# A nanobody against the strands of a small heat shock protein domain

A glutamine on a beta strand lies in the middle of this site, within reach of both CDR1 and CDR3 of the starting nanobody. It belongs to the target, an SHSP domain-containing protein from Pseudomonadota.

Target sequence: MHSKDLSRFMWSEALSLLDRADRLHRQFFRPAAMRAPTWEPPVDVVESANRLYVTVALPGVEPETISLSRDEEAMTICAHRAFPVGAASGARIRALEIPHGRFERRIPLPAHAFSLVEQRLHNGCLTLIFSRKEST

Starting nanobody: QVQLVESGGGLVQAGGSLRLSCAASGSINLLYDNGWYRQAPGKQRELVAAIEDDGDTNYADSVKGRFTISRDNAKNTVYLQMNSLKPGDTAVYYCNLEYRLNGKRYDYWGQGTQVTVSS

Folding the sequences together gives this model.
């Protein structure tokens, strides 16, 4: 393989990686509608046996800014991340990819179906564990 | 830090009704439960009614069908509607807010409000 052909191949692979990364970035965080700048945090929802595991990515979020609420059909998570430390006046930003400001996400969670077992805040993740309610 | 303030207690004749209110102030950041407890003189405090984070309710057997717990999340206020009151319902009623985080339980209590039911 000629060295120019190898470069073209490697460049093609790099562009493919950038495209996949861009799609993943949009999947993790996306702008909320017409409101002030608000982001949707990424969420994993896993059901195993009688348990439902909800994990919400809130990297760099102060625990005191997290707010949870629940209605008949869903749970809503709100949080806030301050602008990054070190970005004072005169700072030169080289990359700024982790969203900051307000976060809001609504997760389907039928109240009649799931009871809360545990709440954890650890490693920049909010973890909620539910058990499935028995039908009557 | 959460503060709870009860109101609505008082003197009422048997068969009457009262509505207790409990307003919460401060930061309530997680899913939580509310409860109403009561303590008569010389007795242990007992659960009267509870409302869970999902809105599910439960009641002590002695008050089922007579008392109703409800919550207004917009006002951060929980209510206890007490109907068909009996002299045995006479007690100090306490509002409670509780949640769990990282395996630890956090409890907050109001100052209590007196309910007196006369014959």
């Amino acid at each position: 393989m000629h060295s120019k052909d190898l470069s073209r191949f490697m460049w093609s692979e790099a562009l493919s990686l950038l495209d996949r990364a861009d799609r993943l970035h949009r999947q993790f965080f996306r702008p909320a509608a017409m409101r002030a700048p608000t982001w949707e945090p990424p969420v994993d929802v896993v059901e195993s046996a009688n348990r439902l595991y909800v994990t919400v990515a809130l990297p760099g979020v102060e625990p005191e800014t997290i707010s949870l609420s629940r209605d008949e059909e869903a749970m809503t998570i709100c949080a806030h991340r301050a602008f990054p430390v070190g970005a004072a006046s005169g700072a030169r930003i080289r990359a700024l990819e982790i969203p900051h400001g307000r976060f809001e996400r609504r997760i389907p969670l039928p109240a009649h179906a799931f009871s809360l077992v545990e709440q954890r805040l650890h490693n920049g993740c909010l973890t909620l564990i539910f058990s499935r309610k028995e039908s009557t | 830090q959460v503060q709870l303030v009860e109101s609505g207690g008082g003197l009422v004749q048997a068969g009457g009704s009262l509505r207790l209110s409990c307003a919460a102030s401060g930061s309530i950041n997680l899913l939580y439960d509310n409860g109403w407890y009561r303590q008569a003189p010389g007795k242990q405090r007992e659960l009267v009614a509870a409302i869970e984070d999902d809105g599910d309710t439960n009641y002590a057997d002695s008050v089922k069908g007579r008392f109703t717990i409800s919550r207004d999340n917009a006002k951060n206020t929980v209510y206890l509607q007490m109907n068909s009151l009996k002299p045995g319902d006479t007690a100090v009623y306490y509002c409670n807010l509780e949640y769990r985080l990282n395996g630890k339980r956090y409890d907050y209590w109001g100052q209590g409000t007196q309910v007196t039911v006369s014959s």

Every structure and every verdict on binding here comes from computation, not measurement. Numbering runs sequentially along each chain, with no antibody scheme, and all mutations are in the binder.

The glutamine is target Q119. In CDR1, L31 hydrogen-bonds to it through the backbone and rests against target L68, S69, L116 and F130, while N29 pairs backbones with target L68. In CDR2, D53 forms a salt bridge with target R70, and D54 and D56 do so with target K133. CDR3 residues 100 to 102 run along target Q119 to L121. Each variant is compared with the reference, the best design so far, initially this one.

## The CDR3 and CDR2 flanks

Predicted binding by the L101N variant trails that of the reference. The leucine lies against target R120, whereas asparagine only grazes target Q119, R120 and L121. CDR2 picks up polar contacts, but binder N29 loses its backbone pairing with target L68, so the cost may include a shift in how CDR1 sits.

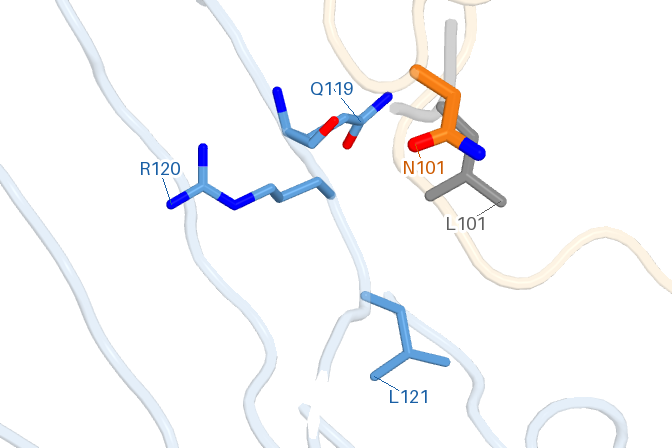
L101N beside target Q119, R120 and L121, with the old side chain gray, the new one orange and target residues blue. Dashes in these pictures mark polar contacts in a single prediction; the description keeps to bonds found in a majority of the models.

D53F is a probable impairment to binding. The aspartate pairs with target R70 and touches target L116; with phenylalanine, the nanobody cannot be placed reliably. Losing the charge is a plausible cause, though there are no new contacts to inspect.

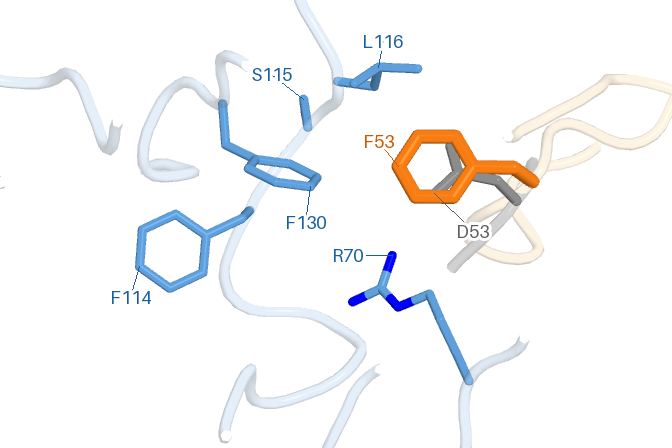
D53F with target R70, F114, L116 and F130.

The binder bearing R100V and N102H is predicted to engage the target more tightly than the reference does. Valine keeps the backbone hydrogen bond to target Q119 and adds contact with target E118. Histidine preserves the asparagine's bonds to target Q119 and L121, adds a backbone bond to E118 and leans on R120. Removing an arginine near target R120 may also ease repulsion, but neither mutation can be credited alone. Both are carried forward.

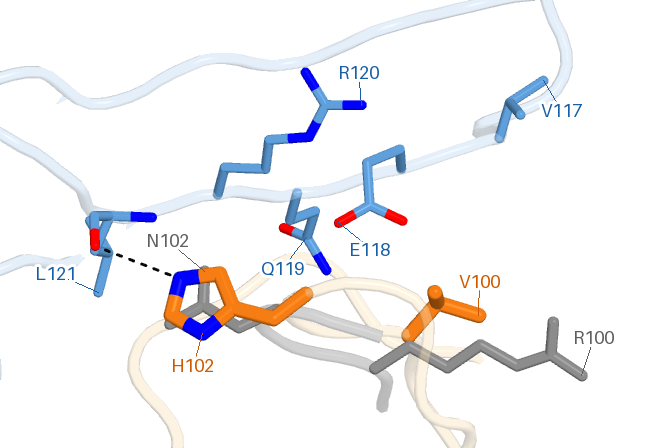
R100V and N102H along target V117 to L121.

With D54H and V100S, predicted affinity is diminished versus the new reference. Histidine still touches target R70 and A111 but gives up the salt bridge to K133 and the bond to the H112 backbone. Serine keeps the backbone bond to target Q119 but loses contact with E118. Either loss could account for the result.

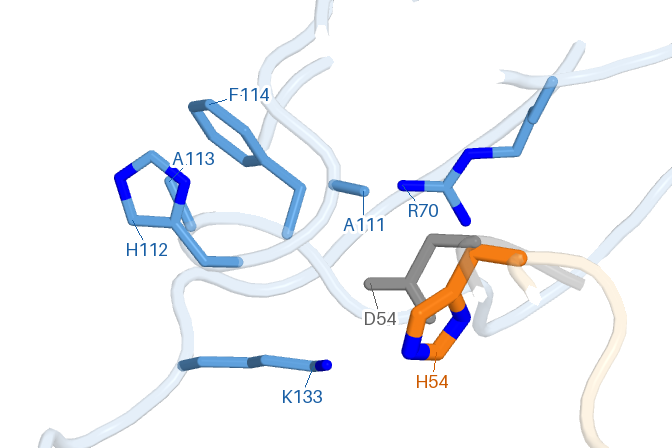
D54H among target R70, A111, H112 and K133.

Computed binding by the D53A variant falls far behind that of the reference. The aspartate's salt bridge to target R70 is no longer possible, and no dependable pose emerges. Since a small side chain and a bulky one both fare poorly here, the missing carboxylate is a likelier explanation than size.

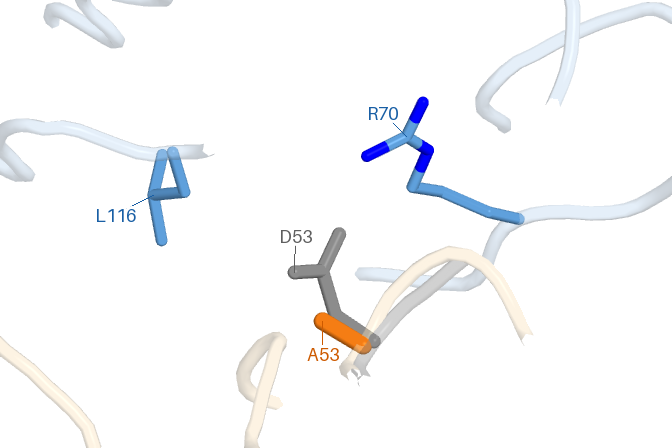
D53A laid onto the earlier design's pose, beside target R70 and L116.

## CDR1 and the strand surface

L30W is a probable improvement in binding. Leucine reaches only target Q119, while tryptophan also meets target L68 and L126. The broad indole presumably covers nonpolar surface that leucine leaves exposed. Here a single mutation owns the gain, and W30 joins V100 and H102 in the reference.

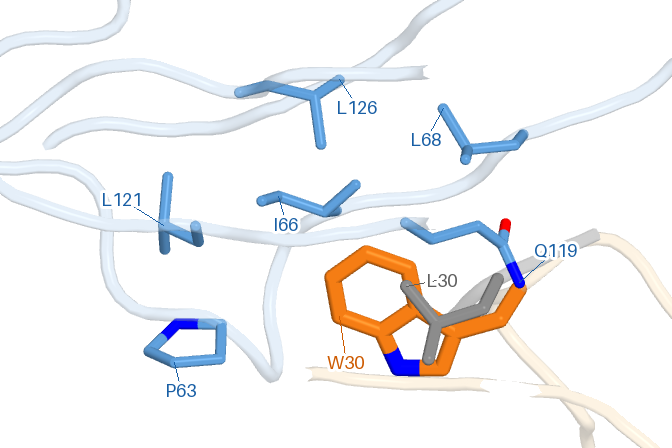
L30W with target P63, L68, Q119 and L126.

The binder carrying L31E and L101S is expected to hold the target far less tightly than the reference does. Binder L31 nestles among target L68, S69, R70, L116, Q119 and F130, and binder L101 touches target Q119. The variant has no trustworthy pose. Burying a carboxylate among leucines is probably costly, although the serine may contribute.

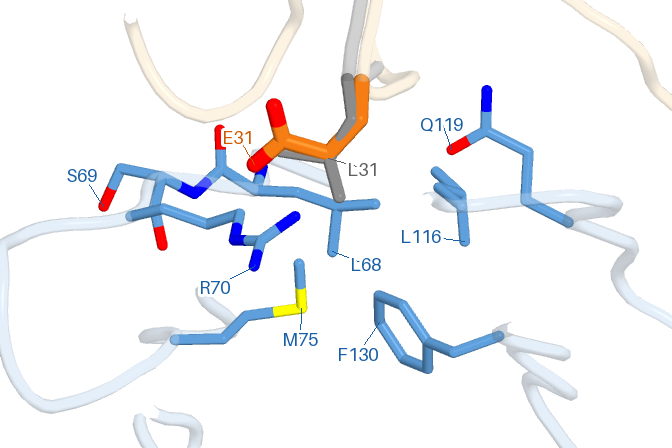
L31E amid target L68, R70, M75, L116 and F130.

For N29Y with H102Y, modelled affinity is greatly diminished. Y29 keeps the backbone pairing with target L68, but trades a hydrogen bond to the target E64 backbone and contact with I66 for simple contact with E64. Y102 reproduces the histidine's interactions. That casts suspicion on position 29, where a small amide suits exposed backbone, though these modest changes hardly explain so large a drop.

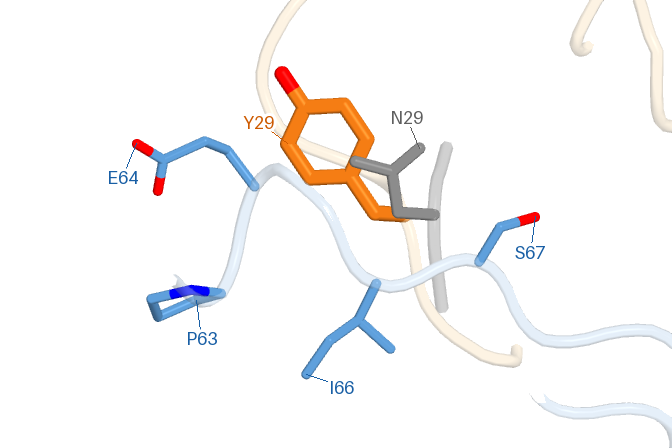
N29Y beside target P63, E64, I66 and S67.

## Around target K133 and R120

The variant with D54N and D56E trails the reference in predicted binding. E56 keeps the salt bridge to target K133, though not the hydrogen bond to H112. N54 finds the target F114 backbone but lets go of R70, H112 and K133. Asparagine has nearly the shape of aspartate, so the lost charge is my guess, with the glutamate not excluded.

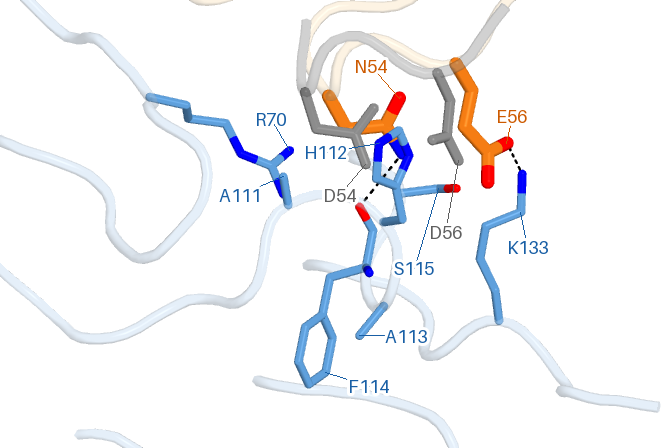
D54N and D56E with target R70, H112, F114 and K133.

L101F is a probable wash for binding. The ring keeps the leucine's contact with target Q119 and extends to R120, while binder D54 slips away from target A111. The extra surface appears to bring no net benefit, and the reference keeps its leucine.

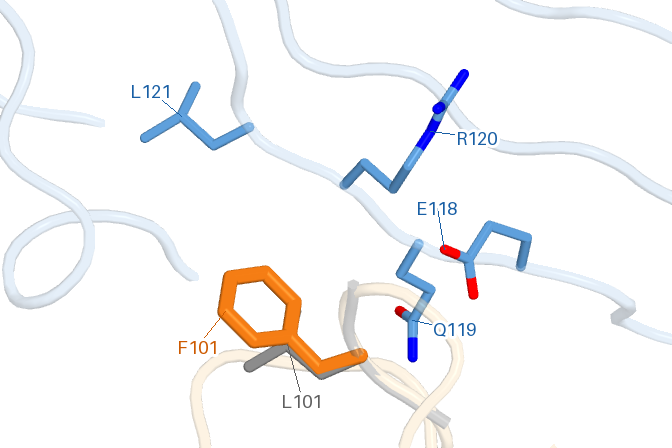
L101F alongside target E118 to L121.

The binder bearing D56L is modelled to engage the target about as tightly as the reference does. Leucine gives up the salt bridge to target K133 and the hydrogen bond to H112, yet lies against both residues. Binder E52 and D54 also pair with that lysine, which may make this acid dispensable. The reference stays as it is.

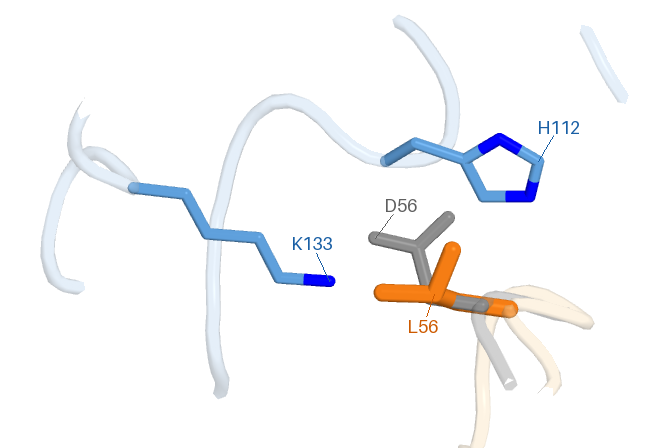
D56L next to target H112 and K133.

## The nonpolar patch and its borders

With L31P and D53F together, predicted affinity drops steeply. The reference uses these positions to cover the patch around target L68 and L116 and to pair with target R70; the variant settles into no credible pose. Proline removes the backbone NH and constrains the loop, but D53F is already unfavorable alone, so the proline's share is unknown.

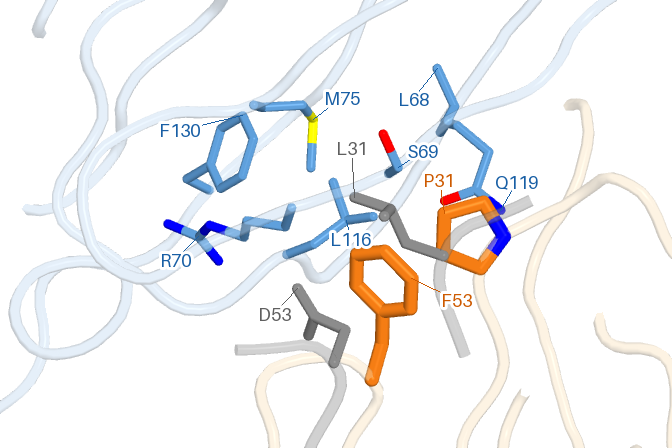
L31P and D53F with target L68, R70, L116 and Q119.

Binding by the L31K variant is predicted to lag far behind that of the reference. Lysine still touches target L68 and L116 and keeps the backbone bond to Q119, but loses S69, R70 and F130. Binder N29 also loses its pairing with target L68. Despite new hydrogen bonds elsewhere, a charged tip seems poorly suited to this largely nonpolar patch beside an arginine.

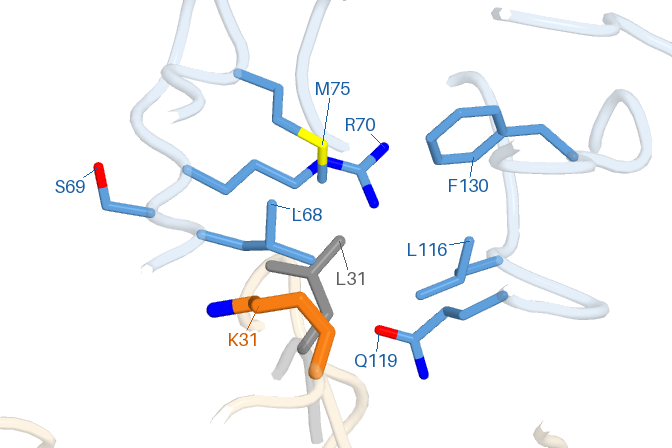
L31K amid target L68, S69, R70, L116 and F130.

W30I with H102N is a probable impairment, and a large one. Isoleucine touches only target Q119, giving up L68 and L126. Asparagine loses the histidine's contacts with target E118 and R120, and binder N29 again parts from the target L68 backbone. Contacts gained earlier are undone on both loops, so both mutations may contribute.

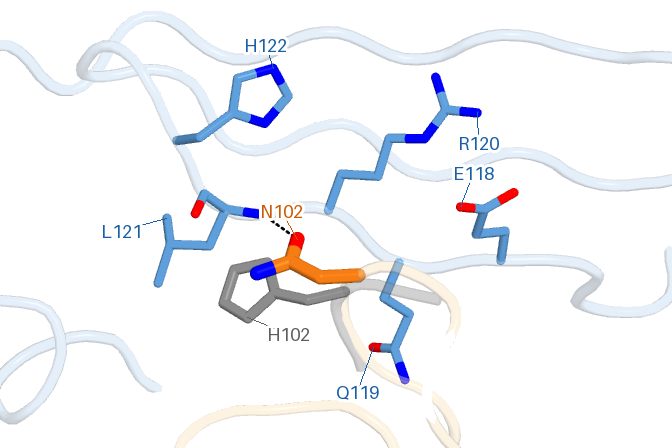
H102N along target E118 to H122.

The binder bearing D54Y is expected to engage the target much less tightly than the reference does. Tyrosine stays against target R70 and A111 and even hydrogen-bonds to K133, but the salt bridge and the bond to the target H112 backbone disappear. Histidine and asparagine lose those same interactions, which suggests that this position needs a compact, charged side chain.

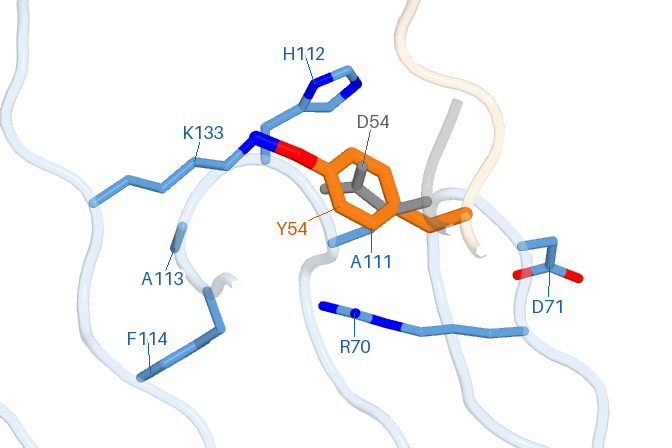
D54Y among target R70, A111, H112 and K133.

## CDR1 and CDR3 around target Q119

With I28L and Y99K, predicted affinity is improved over the reference. Position 28 makes no persistent target contact before or after, and position 99 only brushes target Q119 in either form, so their own contacts do not explain the gain. Binder W30 now also reaches target P63 and R120, perhaps because the loops settle differently. Both mutations are carried forward.

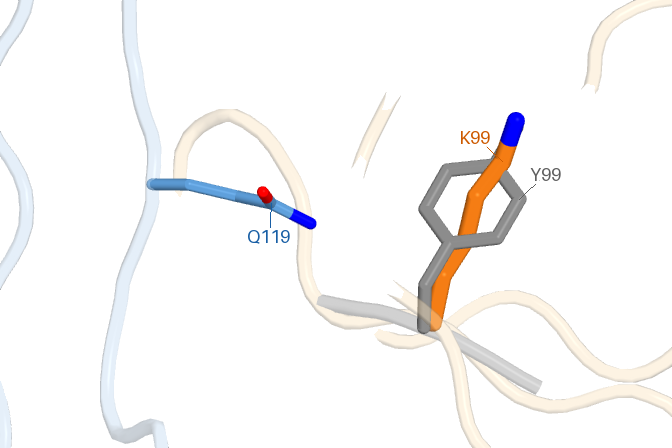
Y99K near target Q119.

Computed binding by the variant with L31F and H102N falls short of this updated reference. Phenylalanine keeps the leucine's contacts and adds target M75, while asparagine loses the backbone bond to target E118. Elsewhere, CDR1 gains some contacts, but binder N29 loses its pairing with target L68, and the salt bridges from binder E52 to target K133 and binder D54 to target R70 disappear. The larger ring may nudge the nanobody out of position, though its effect cannot be separated from the asparagine's.

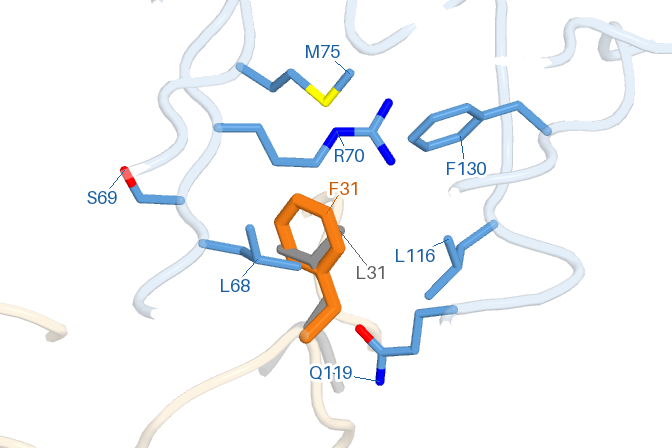
L31F amid target L68, R70, M75 and L116.

## The whole interface

The best design overall carries I28L, L30W, Y99K, R100V and N102H. Its interface is modelled with confidence, and it is predicted to bind far better than the starting nanobody.

Final nanobody: QVQLVESGGGLVQAGGSLRLSCAASGSLNWLYDNGWYRQAPGKQRELVAAIEDDGDTNYADSVKGRFTISRDNAKNTVYLQMNSLKPGDTAVYYCNLEKVLHGKRYDYWGQGTQVTVSS

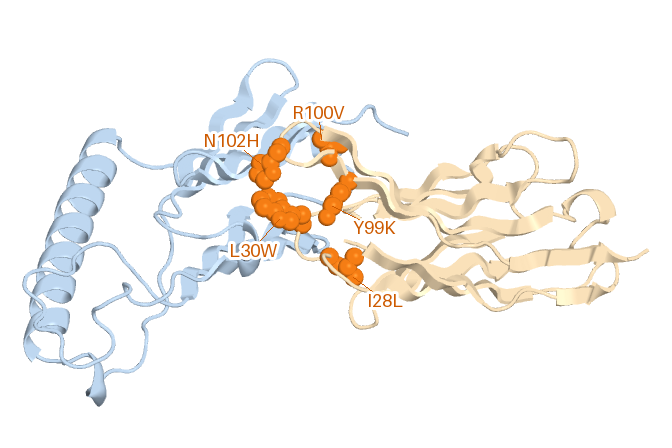
The final complex, with the target pale blue, the binder pale orange and side chains that differ from the start as orange spheres.

In CDR1, the predictions favor tryptophan at 30, spread over target P63, L68, Q119 and L126, and leucine at 31, against target L68 and L116. Asparagine at 29 is worth keeping, along with its backbone pairing to target L68, which several poorer variants lose. In CDR2, they favor aspartates at 53 and 54 facing target R70 and K133, whereas 56 tolerates leucine.

In CDR3, they favor a backbone bonded along target E118 to L121, with valine at 100 and histidine at 102; position 101 accepts leucine or phenylalanine better than asparagine. The gain from binder V100 and H102 is shown only for the pair, as is that from L28 and K99. The changes to avoid are a charge at binder position 31, a smaller aliphatic side chain at 30, and loss of the carboxylate at 53 or 54.